# Fitting a nanobody to a YybH family protein

A tryptophan, set in a helix beside a proline, is the most distinctive residue of this site on the YybH family protein of Saccharopolyspora erythraea. The surrounding loops mix nonpolar side chains with charged ones, most of them acidic.

Target sequence: MAQQADDTAQVRELVESWARAVRDRDLDGILAHHSPDLVFYDVPEPGRFRGLDAYRRSWGEEFFPWFGDSGLFELDELEVTAGPETAFCHCVVRCAGSGPDADPAEQLDVRLTMGLARRGGQWSVVHEHHSVAAD

Starting nanobody: QVQLVESGGRLVQTGGSLRLSCAASGDTSGIFKMGWFRQAPGKEREFVAAINLLVPMRYYADSVAGRFTISRDNAKNTVALQMNSLKPEDTAIYYCAAVKATPDGESEIYWGQGTQVTVSS

Here is the predicted structure of the unmutated complex.
């Protein structure tokens, strides 16, 4: 009971810190607590991606040019389930780019799921799935 | 392979407007992004605008932001570039590009033949 609540709180803070890093355009903060063995699915490009180099590129080369200096990136309804060695979470991420051409109708509601594992006593994201609803 | 056909390039006056169109044909499965580059005489080809075909994300070069709008036409794998407030500096050959995901996990870029846009003083 107390340990599970503590693990849940740790994972929640990890995910909230990740979202703050995105809003701050902080690539090192975004990659923090992500495993070198990360497998992720992303929204702008089809495929199954692996590792931190690909993850950094997806943010720096694809997302940030669209996101701009003051885009929207907010977690809604974050739910965390944590056991002693593994955890998962899911939420909706409201995303919008910034800039003179920004259109409020271009807001994305991204479904996010993360899988986490305890590595060396620390939580690490090992899987990350971003998707949007089909039209 | 993928074939890209641009249309709409012509001579226009400074301050005028022009709409370019690009259609992709052939083996178009896996195309997820399309866009426009341009090349003026004696210069390197430069990015103009792109649109993701899977999500409503659009990208513009700083030099055209606020003046150009990229959009998806009714037909799939077809994009348009609306160019407003044209300047002589916009004079170039405009090339359509498409990015296709391949089965081996790499992306390929396909190019059109280009369409000439000339903006007179």
């Amino acid at each position: 009971m107390a340990q599970q609540a503590d693990d849940t709180a740790q994972v929640r803070e990890l995910v909230e810190s990740w979202a703050r890093a995105v809003r701050d355009r902080d690539l090192d903060g975004i990659l923090a607590h992500h495993s070198p063995d990360l497998v992720f699915y992303d929204v702008p490009e089809p495929g199954r991606f692996r590792g931190l180099d690909a993850y950094r590129r997806s943010w720096g080369e694809e997302f940030f040019p669209w996101f701009g200096d003051s885009g929207l990136f907010e977690l809604d309804e974050l739910e965390v389930t944590a056991g002693p060695e593994t955890a998962f979470c899911h939420c909706v991420v409201r995303c919008a780019g910034s800039g003179p051409d920004a259109d409020p109708a271009e807001q994305l509601d991204v479904r996010l799921t993360m899988g986490l594992a305890r590595r060396g006593g620390q939580w690490s994201v090992v899987h990350e799935h971003h998707s949007v609803a089909a039209d | 392979q993928v074939q890209l056909v641009e249309s709409g390039g012509r001579l226009v006056q400074t301050g005028g407007s022009l709409r370019l169109s690009c259609a992709a044909s052939g083996d178009t499965s896996g195309i997820f992004k399309m866009g426009w580059f341009r090349q003026a005489p004696g210069k390197e080809r430069e990015f103009v605008a792109a649109i993701n075909l899977l999500v409503p994300m659009r990208y513009y070069a700083d030099s055209v932001a606020g003046r150009f709008t990229i959009s998806r036409d009714n037909a799939k794998n077809t994009v348009a570039l609306q160019m407003n407030s044209l300047k002589p500096e916009d004079t170039a050959i405009y090339y359509c590009a498409a990015v296709k995901a391949t089965p081996d996990g790499e992306s390929e870029i396909y190019w059109g033949q280009g369409t000439q846009v000339t903006v007179s003083s």

Numbering runs sequentially along each chain and follows no antibody scheme. All structures and outcomes here are computed predictions, and none was tested in an experiment.

In the starting model, CDR2 made most of the contacts. Binder N52, L54, V55, P56, M57 and Y59 lay across a largely nonpolar surface that included target V43, P44, P46, P65, W66 and L108. Binder F32, in CDR1, rested on target E45 and P46, while binder K33 and R58 formed salt bridges with target E62 and E106, respectively. Each design was built on the best one so far, called the working design, and compared with it.

## Design 1: M57F

Basically, M57F left predicted binding about where it was. The CDR2 methionine had rested against target P44 and W66. Phenylalanine kept both contacts and reached target E62 and F63, and binder P56 also met target W66. However, binder Y59 lost its hydrogen bond to the backbone of target E62. The extra packing and the lost bond may have offset each other, and methionine stayed.

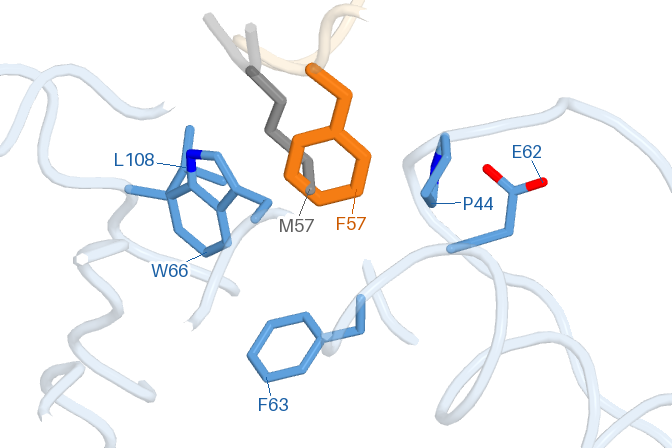
M57F is shown with target P44, E62, F63, W66 and L108, with the old side chain gray, the new one orange and target residues blue. In every panel, a dashed line is a polar contact in that particular model; a bond that most other predictions lack is treated as absent in the text.

## Design 2: K33M, M57Y, R58N and Y59H

The variant with K33M, M57Y, R58N and Y59H was predicted to be a far weaker binder than the working design. It could not be placed reliably on the target, so its contacts were unknown. Losing the positive charges that had paired with target E62 and E106 was a plausible cause, but two side chains lying on target W66 changed as well.

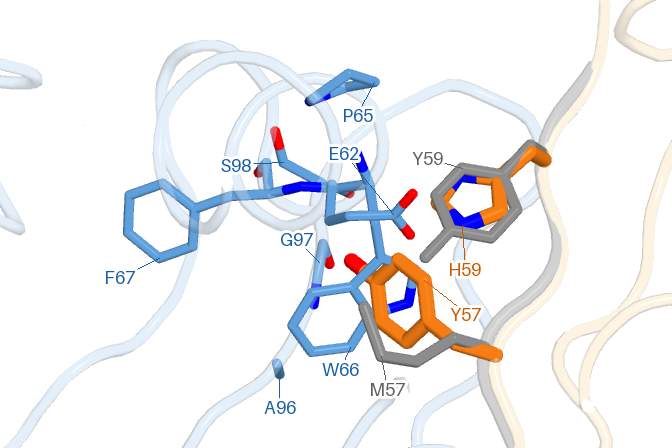
Y59H and M57Y are laid onto the earlier design's pose, near target E62, P65, W66 and F67.

## Design 3: F32S, P56Y, Y59L and A101V

It would seem that F32S, P56Y, Y59L and A101V left predicted affinity far lower. No dependable bound structure emerged. Serine removed the ring that had covered target E45 and P46, and leucine could not supply tyrosine's hydrogen bond to target E62. The other replacements added bulk where the binder had met target E106, L108 and P46. Any of these could have contributed.

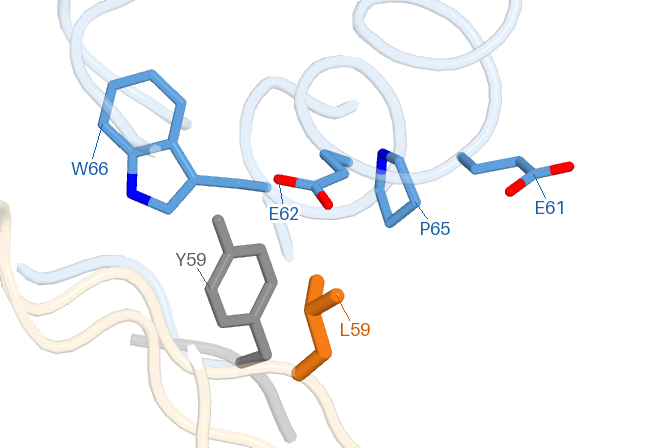
Y59L is shown with target E61, E62, P65 and W66.

## Design 4: F32Y, K33N, M57V and R58K

Following F32Y, K33N, M57V and R58K, the modelled complex showed greatly impaired binding. Its geometry was too uncertain to interpret. F32Y and R58K were conservative, but K33N removed the charge facing target E62, and M57V shortened the side chain reaching target P44 and W66. Their effects could not be separated.

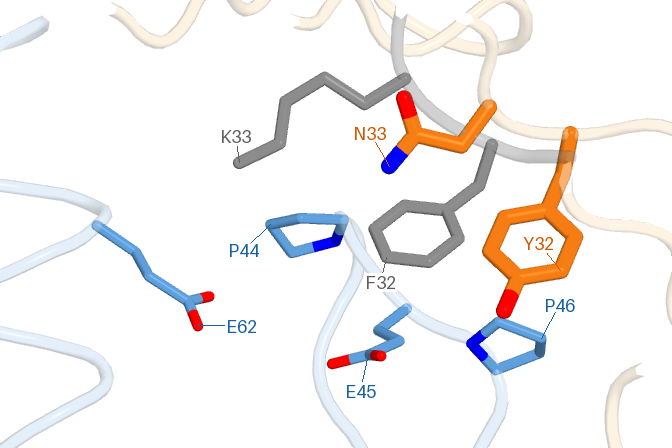
F32Y and K33N are shown with target P44, E45, P46 and E62.

## Design 5: R58H

My read on R58H was that it probably made no real difference to predicted affinity. The CDR2 arginine had formed a salt bridge with target E106, whereas the shorter, mostly neutral histidine only grazed target W66 and D101. That bridge therefore seemed to contribute little, as often happens when water competes for charged groups. The starting sequence remained the working design.

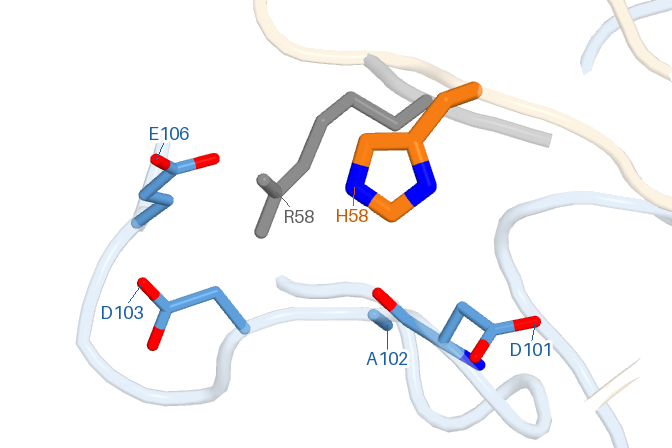
R58H is shown with target D101, A102, D103 and E106.

## Design 6: F32T

Basically, F32T pushed predicted binding sharply downward. The CDR1 phenylalanine had lain against target E45 and P46, and with threonine the binder had no reliable placement. Aromatic rings pack well against proline, and a small polar side chain probably could not cover the same surface. As a lone replacement, this tied the loss directly to binder position 32.

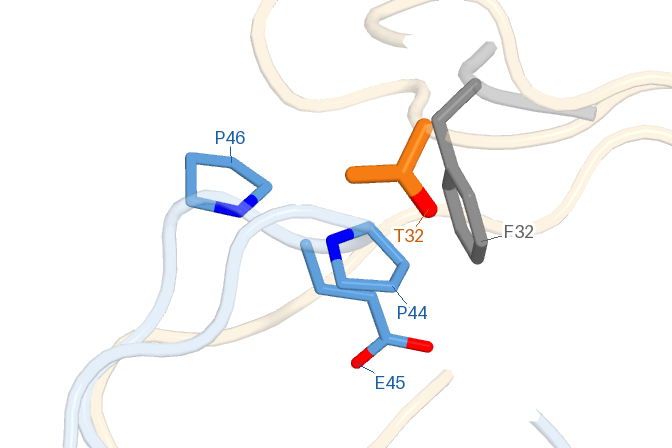
F32T is shown with target P44, E45 and P46.

## Design 7: V55P

The V55P variant was predicted to be a stronger binder than the working design. Proline kept the CDR2 valine's contacts with target V43 and L108 and added target V132. Binder L54 moved from target P46 to A134, and binder F32 gained target P44. In exchange, binder N52 lost its hydrogen bond to the backbone of target P44, and binder P56 left target E106.

Proline is nonpolar and restricts the backbone, so it may have held the loop in a shape suited to this hydrophobic patch. V55P was carried forward.

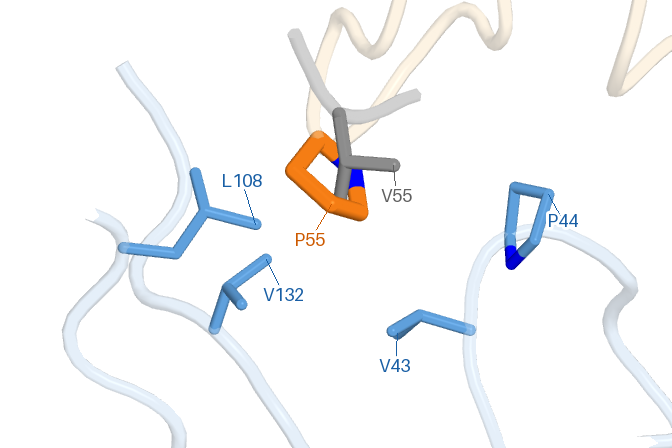
V55P is shown with target V43, P44, L108 and V132.

## Design 8: Y59W

It would seem that Y59W left computed affinity far lower. The CDR2 tyrosine had lain against target P65 and W66 and was by now hydrogen-bonded to both the backbone and side chain of target E62. Tryptophan gave no trustworthy bound structure. In this setting, its larger ring system, which lacks the hydroxyl, may have disrupted those bonds. Tyrosine stayed.

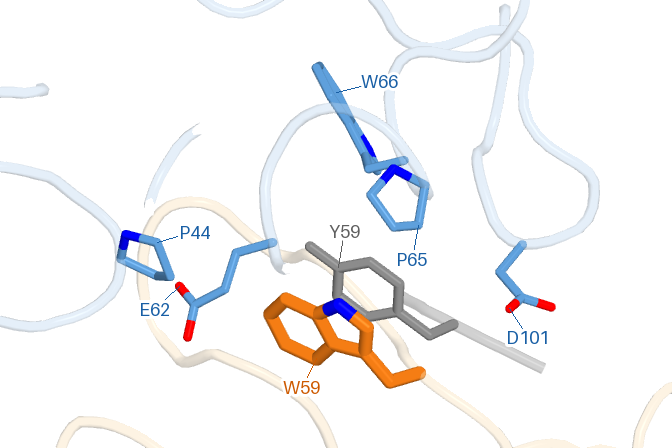
Y59W is shown with target P44, E62, P65, W66 and D101.

## Design 9: N52S, T102I, G105E and S107T

Following N52S, T102I, G105E and S107T, the complex showed improved predicted binding. In CDR2, binder S52 kept asparagine's contact with target P44 but gave up its hydrogen bond to target E62. Binder P55 gained target P44, while binder Y59 lost its bond to the backbone of target E62.

In CDR3, binder G105 had only brushed target E45, but glutamate reached target R48, an oppositely charged partner. Binder position 107 still just grazed target E45, and position 102 made no lasting contact before or after. The new contacts offered a plausible explanation, although no single replacement could be credited. All four were carried forward.

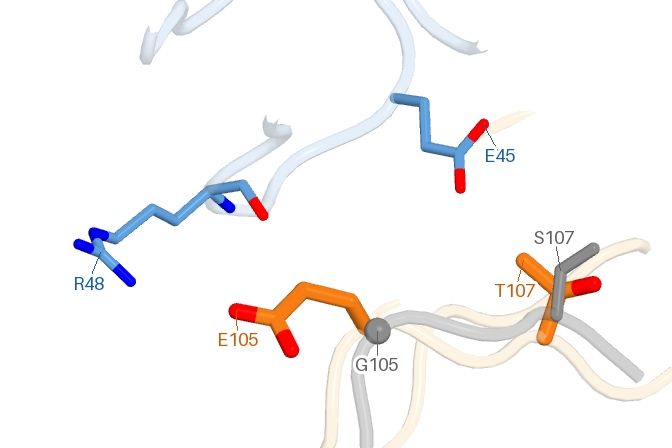
G105E and S107T are shown with target E45 and R48.

## Design 10: M57T

I read M57T as a probable large loss in predicted affinity. Methionine now lay against target W66 and L108, and the threonine variant could not be positioned with confidence. A short, polar, branched side chain probably could not span these hydrophobic residues. This fitted the earlier tolerance of phenylalanine, which is large and nonpolar.

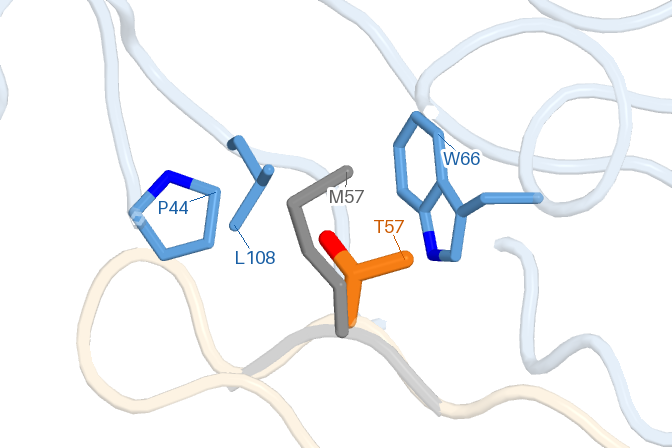
M57T is laid onto the earlier design's pose, near target P44, W66 and L108.

## Design 11: Y59R

Basically, Y59R pushed predicted binding downward. Arginine kept tyrosine's contact with target P65 and formed a salt bridge with target D101, but it left target W66. Binder G66, in the framework, also lost its backbone hydrogen bond to target D101. The new charge pair apparently did not repay those losses.

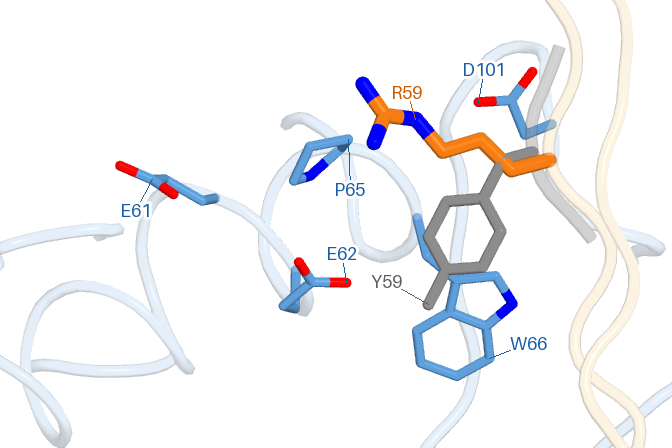
Y59R is shown with target E61, E62, P65, W66 and D101.

## Design 12: K33V, L54V, R58P and Y59I

The variant with K33V, L54V, R58P and Y59I was computed to be a far weaker binder than the working design. Its contacts could not be assigned reliably. It lacked the salt-bridge partners of target E62 and E106, had a shorter side chain to offer target V132 and A134, and lost the ring on target P65 and W66. The added proline might also have distorted CDR2.

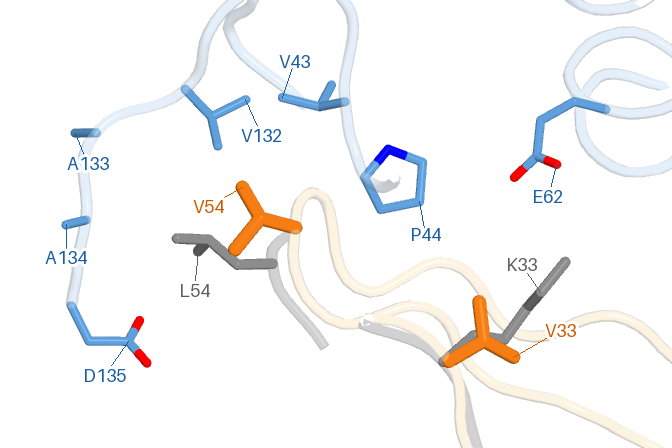
L54V and K33V are laid onto the earlier design's pose, near target V43, P44, E62, V132 and A134.

## Design 13: E105L

It would seem that E105L left predicted affinity lower. Leucine kept the CDR3 glutamate's contact with target R48 and added target F49. Since touching more of the target did not help, the negative charge beside that arginine probably mattered more than extra nonpolar surface. Glutamate stayed.

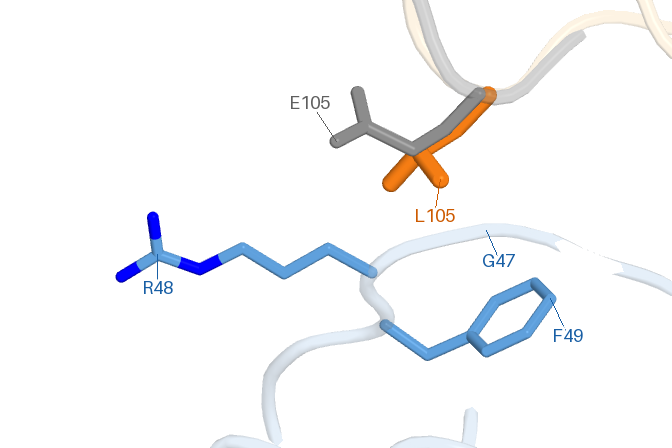
E105L is shown with target G47, R48 and F49.

## Design 14: L54F, P55V, R58I and Y59H

Following L54F, P55V, R58I and Y59H, the modelled complex showed severely impaired binding. Binder F54 made only glancing contacts, whereas leucine had sat against target V132 and A134, and binder V55 lost target V132. Binder I58 gave up the salt bridge with target E106, and binder H59 left target P65 and W66, merely brushing target D101.

Binder S52 and G66 also lost their respective contacts with target P44 and D101. Binder P56 gained a backbone hydrogen bond to target W66 and packing against target E106 and L108, but this apparently could not offset a general loosening of CDR2.

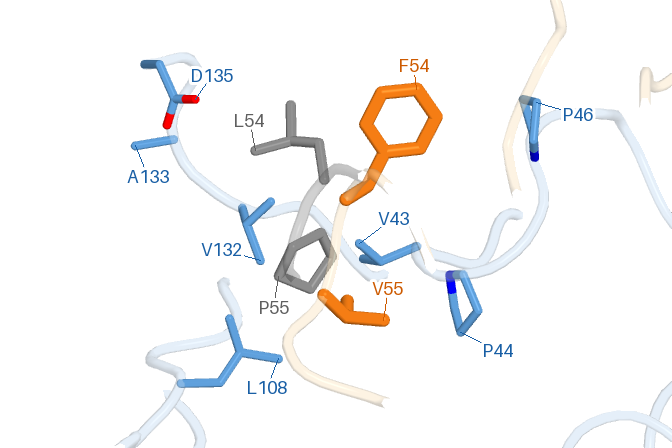
P55V and L54F are shown with target V43, P44, P46, L108 and V132.

## Design 15: Y59W

My read on Y59W here was a probable gain in predicted affinity. Tryptophan kept tyrosine's packing against target P65 and W66 and restored a hydrogen bond to the backbone of target E62. It was carried forward.

The same replacement had fared far worse in design 8, and only the four replacements of design 9 separated the two backgrounds. Tyrosine was no longer bonded to target E62, so there may have been less to lose, and the smaller binder S52 may have left more room. Neither explanation was isolated.

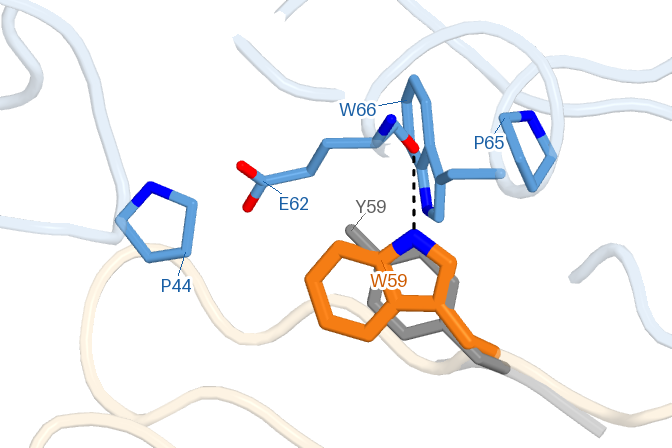
Y59W is shown with target P44, E62, P65 and W66.

## Design 16: F32M, S52W, W59L and E105Y

Basically, F32M, S52W, W59L and E105Y together pushed predicted binding far downward. No credible bound arrangement emerged. The set removed the rings resting on target P46 and W66 and put a bulky residue where serine had met target P44. It also abolished the salt bridge that binder E105 now made with target R48. The individual costs were unknown.

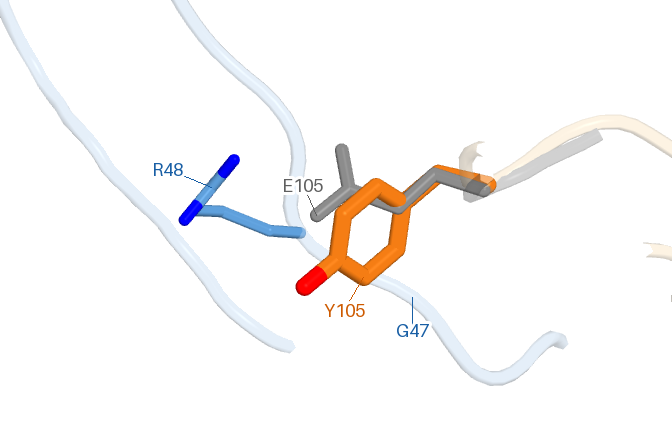
E105Y is laid onto the earlier design's pose, near target G47 and R48.

## What this target wants from a binder

Design 15 was the best overall, with far better predicted binding than the start and a confidently modelled interface. It carried N52S, V55P, Y59W, T102I, G105E and S107T.

Final nanobody: QVQLVESGGRLVQTGGSLRLSCAASGDTSGIFKMGWFRQAPGKEREFVAAISLLPPMRWYADSVAGRFTISRDNAKNTVALQMNSLKPEDTAIYYCAAVKAIPDEETEIYWGQGTQVTVSS

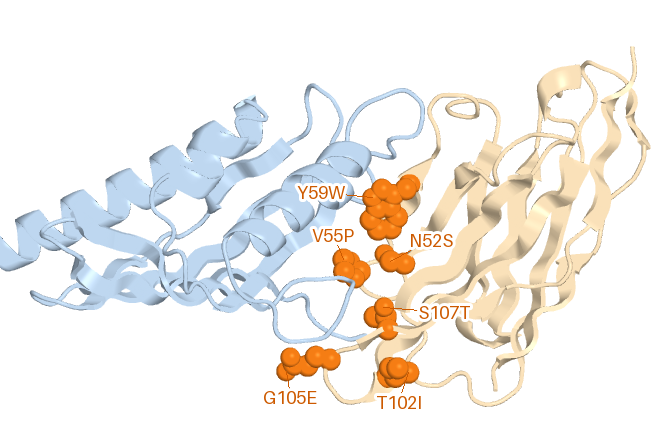
The whole final complex is shown with the target pale blue, the binder pale orange and the side chains that differ from the start as orange spheres.

The predictions favored close nonpolar packing, led by CDR2. Proline at binder position 55 suited target V43, P44, L108 and V132, alongside binder L54 and a small S52. Binder position 57 appeared to need a large hydrophobic side chain against target W66, and binder position 32 did best with phenylalanine over target E45 and P46. Binder position 59 favored an aromatic hydrogen-bond donor beside target E62, P65 and W66, with tryptophan preferred only after the replacements of design 9.

Among charged contacts, the predictions favored glutamate at binder position 105, facing target R48. The salt bridge from binder R58 seemed dispensable in the starting design. Binder K33 was never replaced alone and was not among the final contacts, so its importance stayed unresolved.

The predictions argued against small polar residues at binder positions 32 and 57, against trading the ring at 59 for a positive charge, and against trading the charge at 105 for nonpolar bulk. Every design that replaced several established contact residues at once was predicted to bind far worse.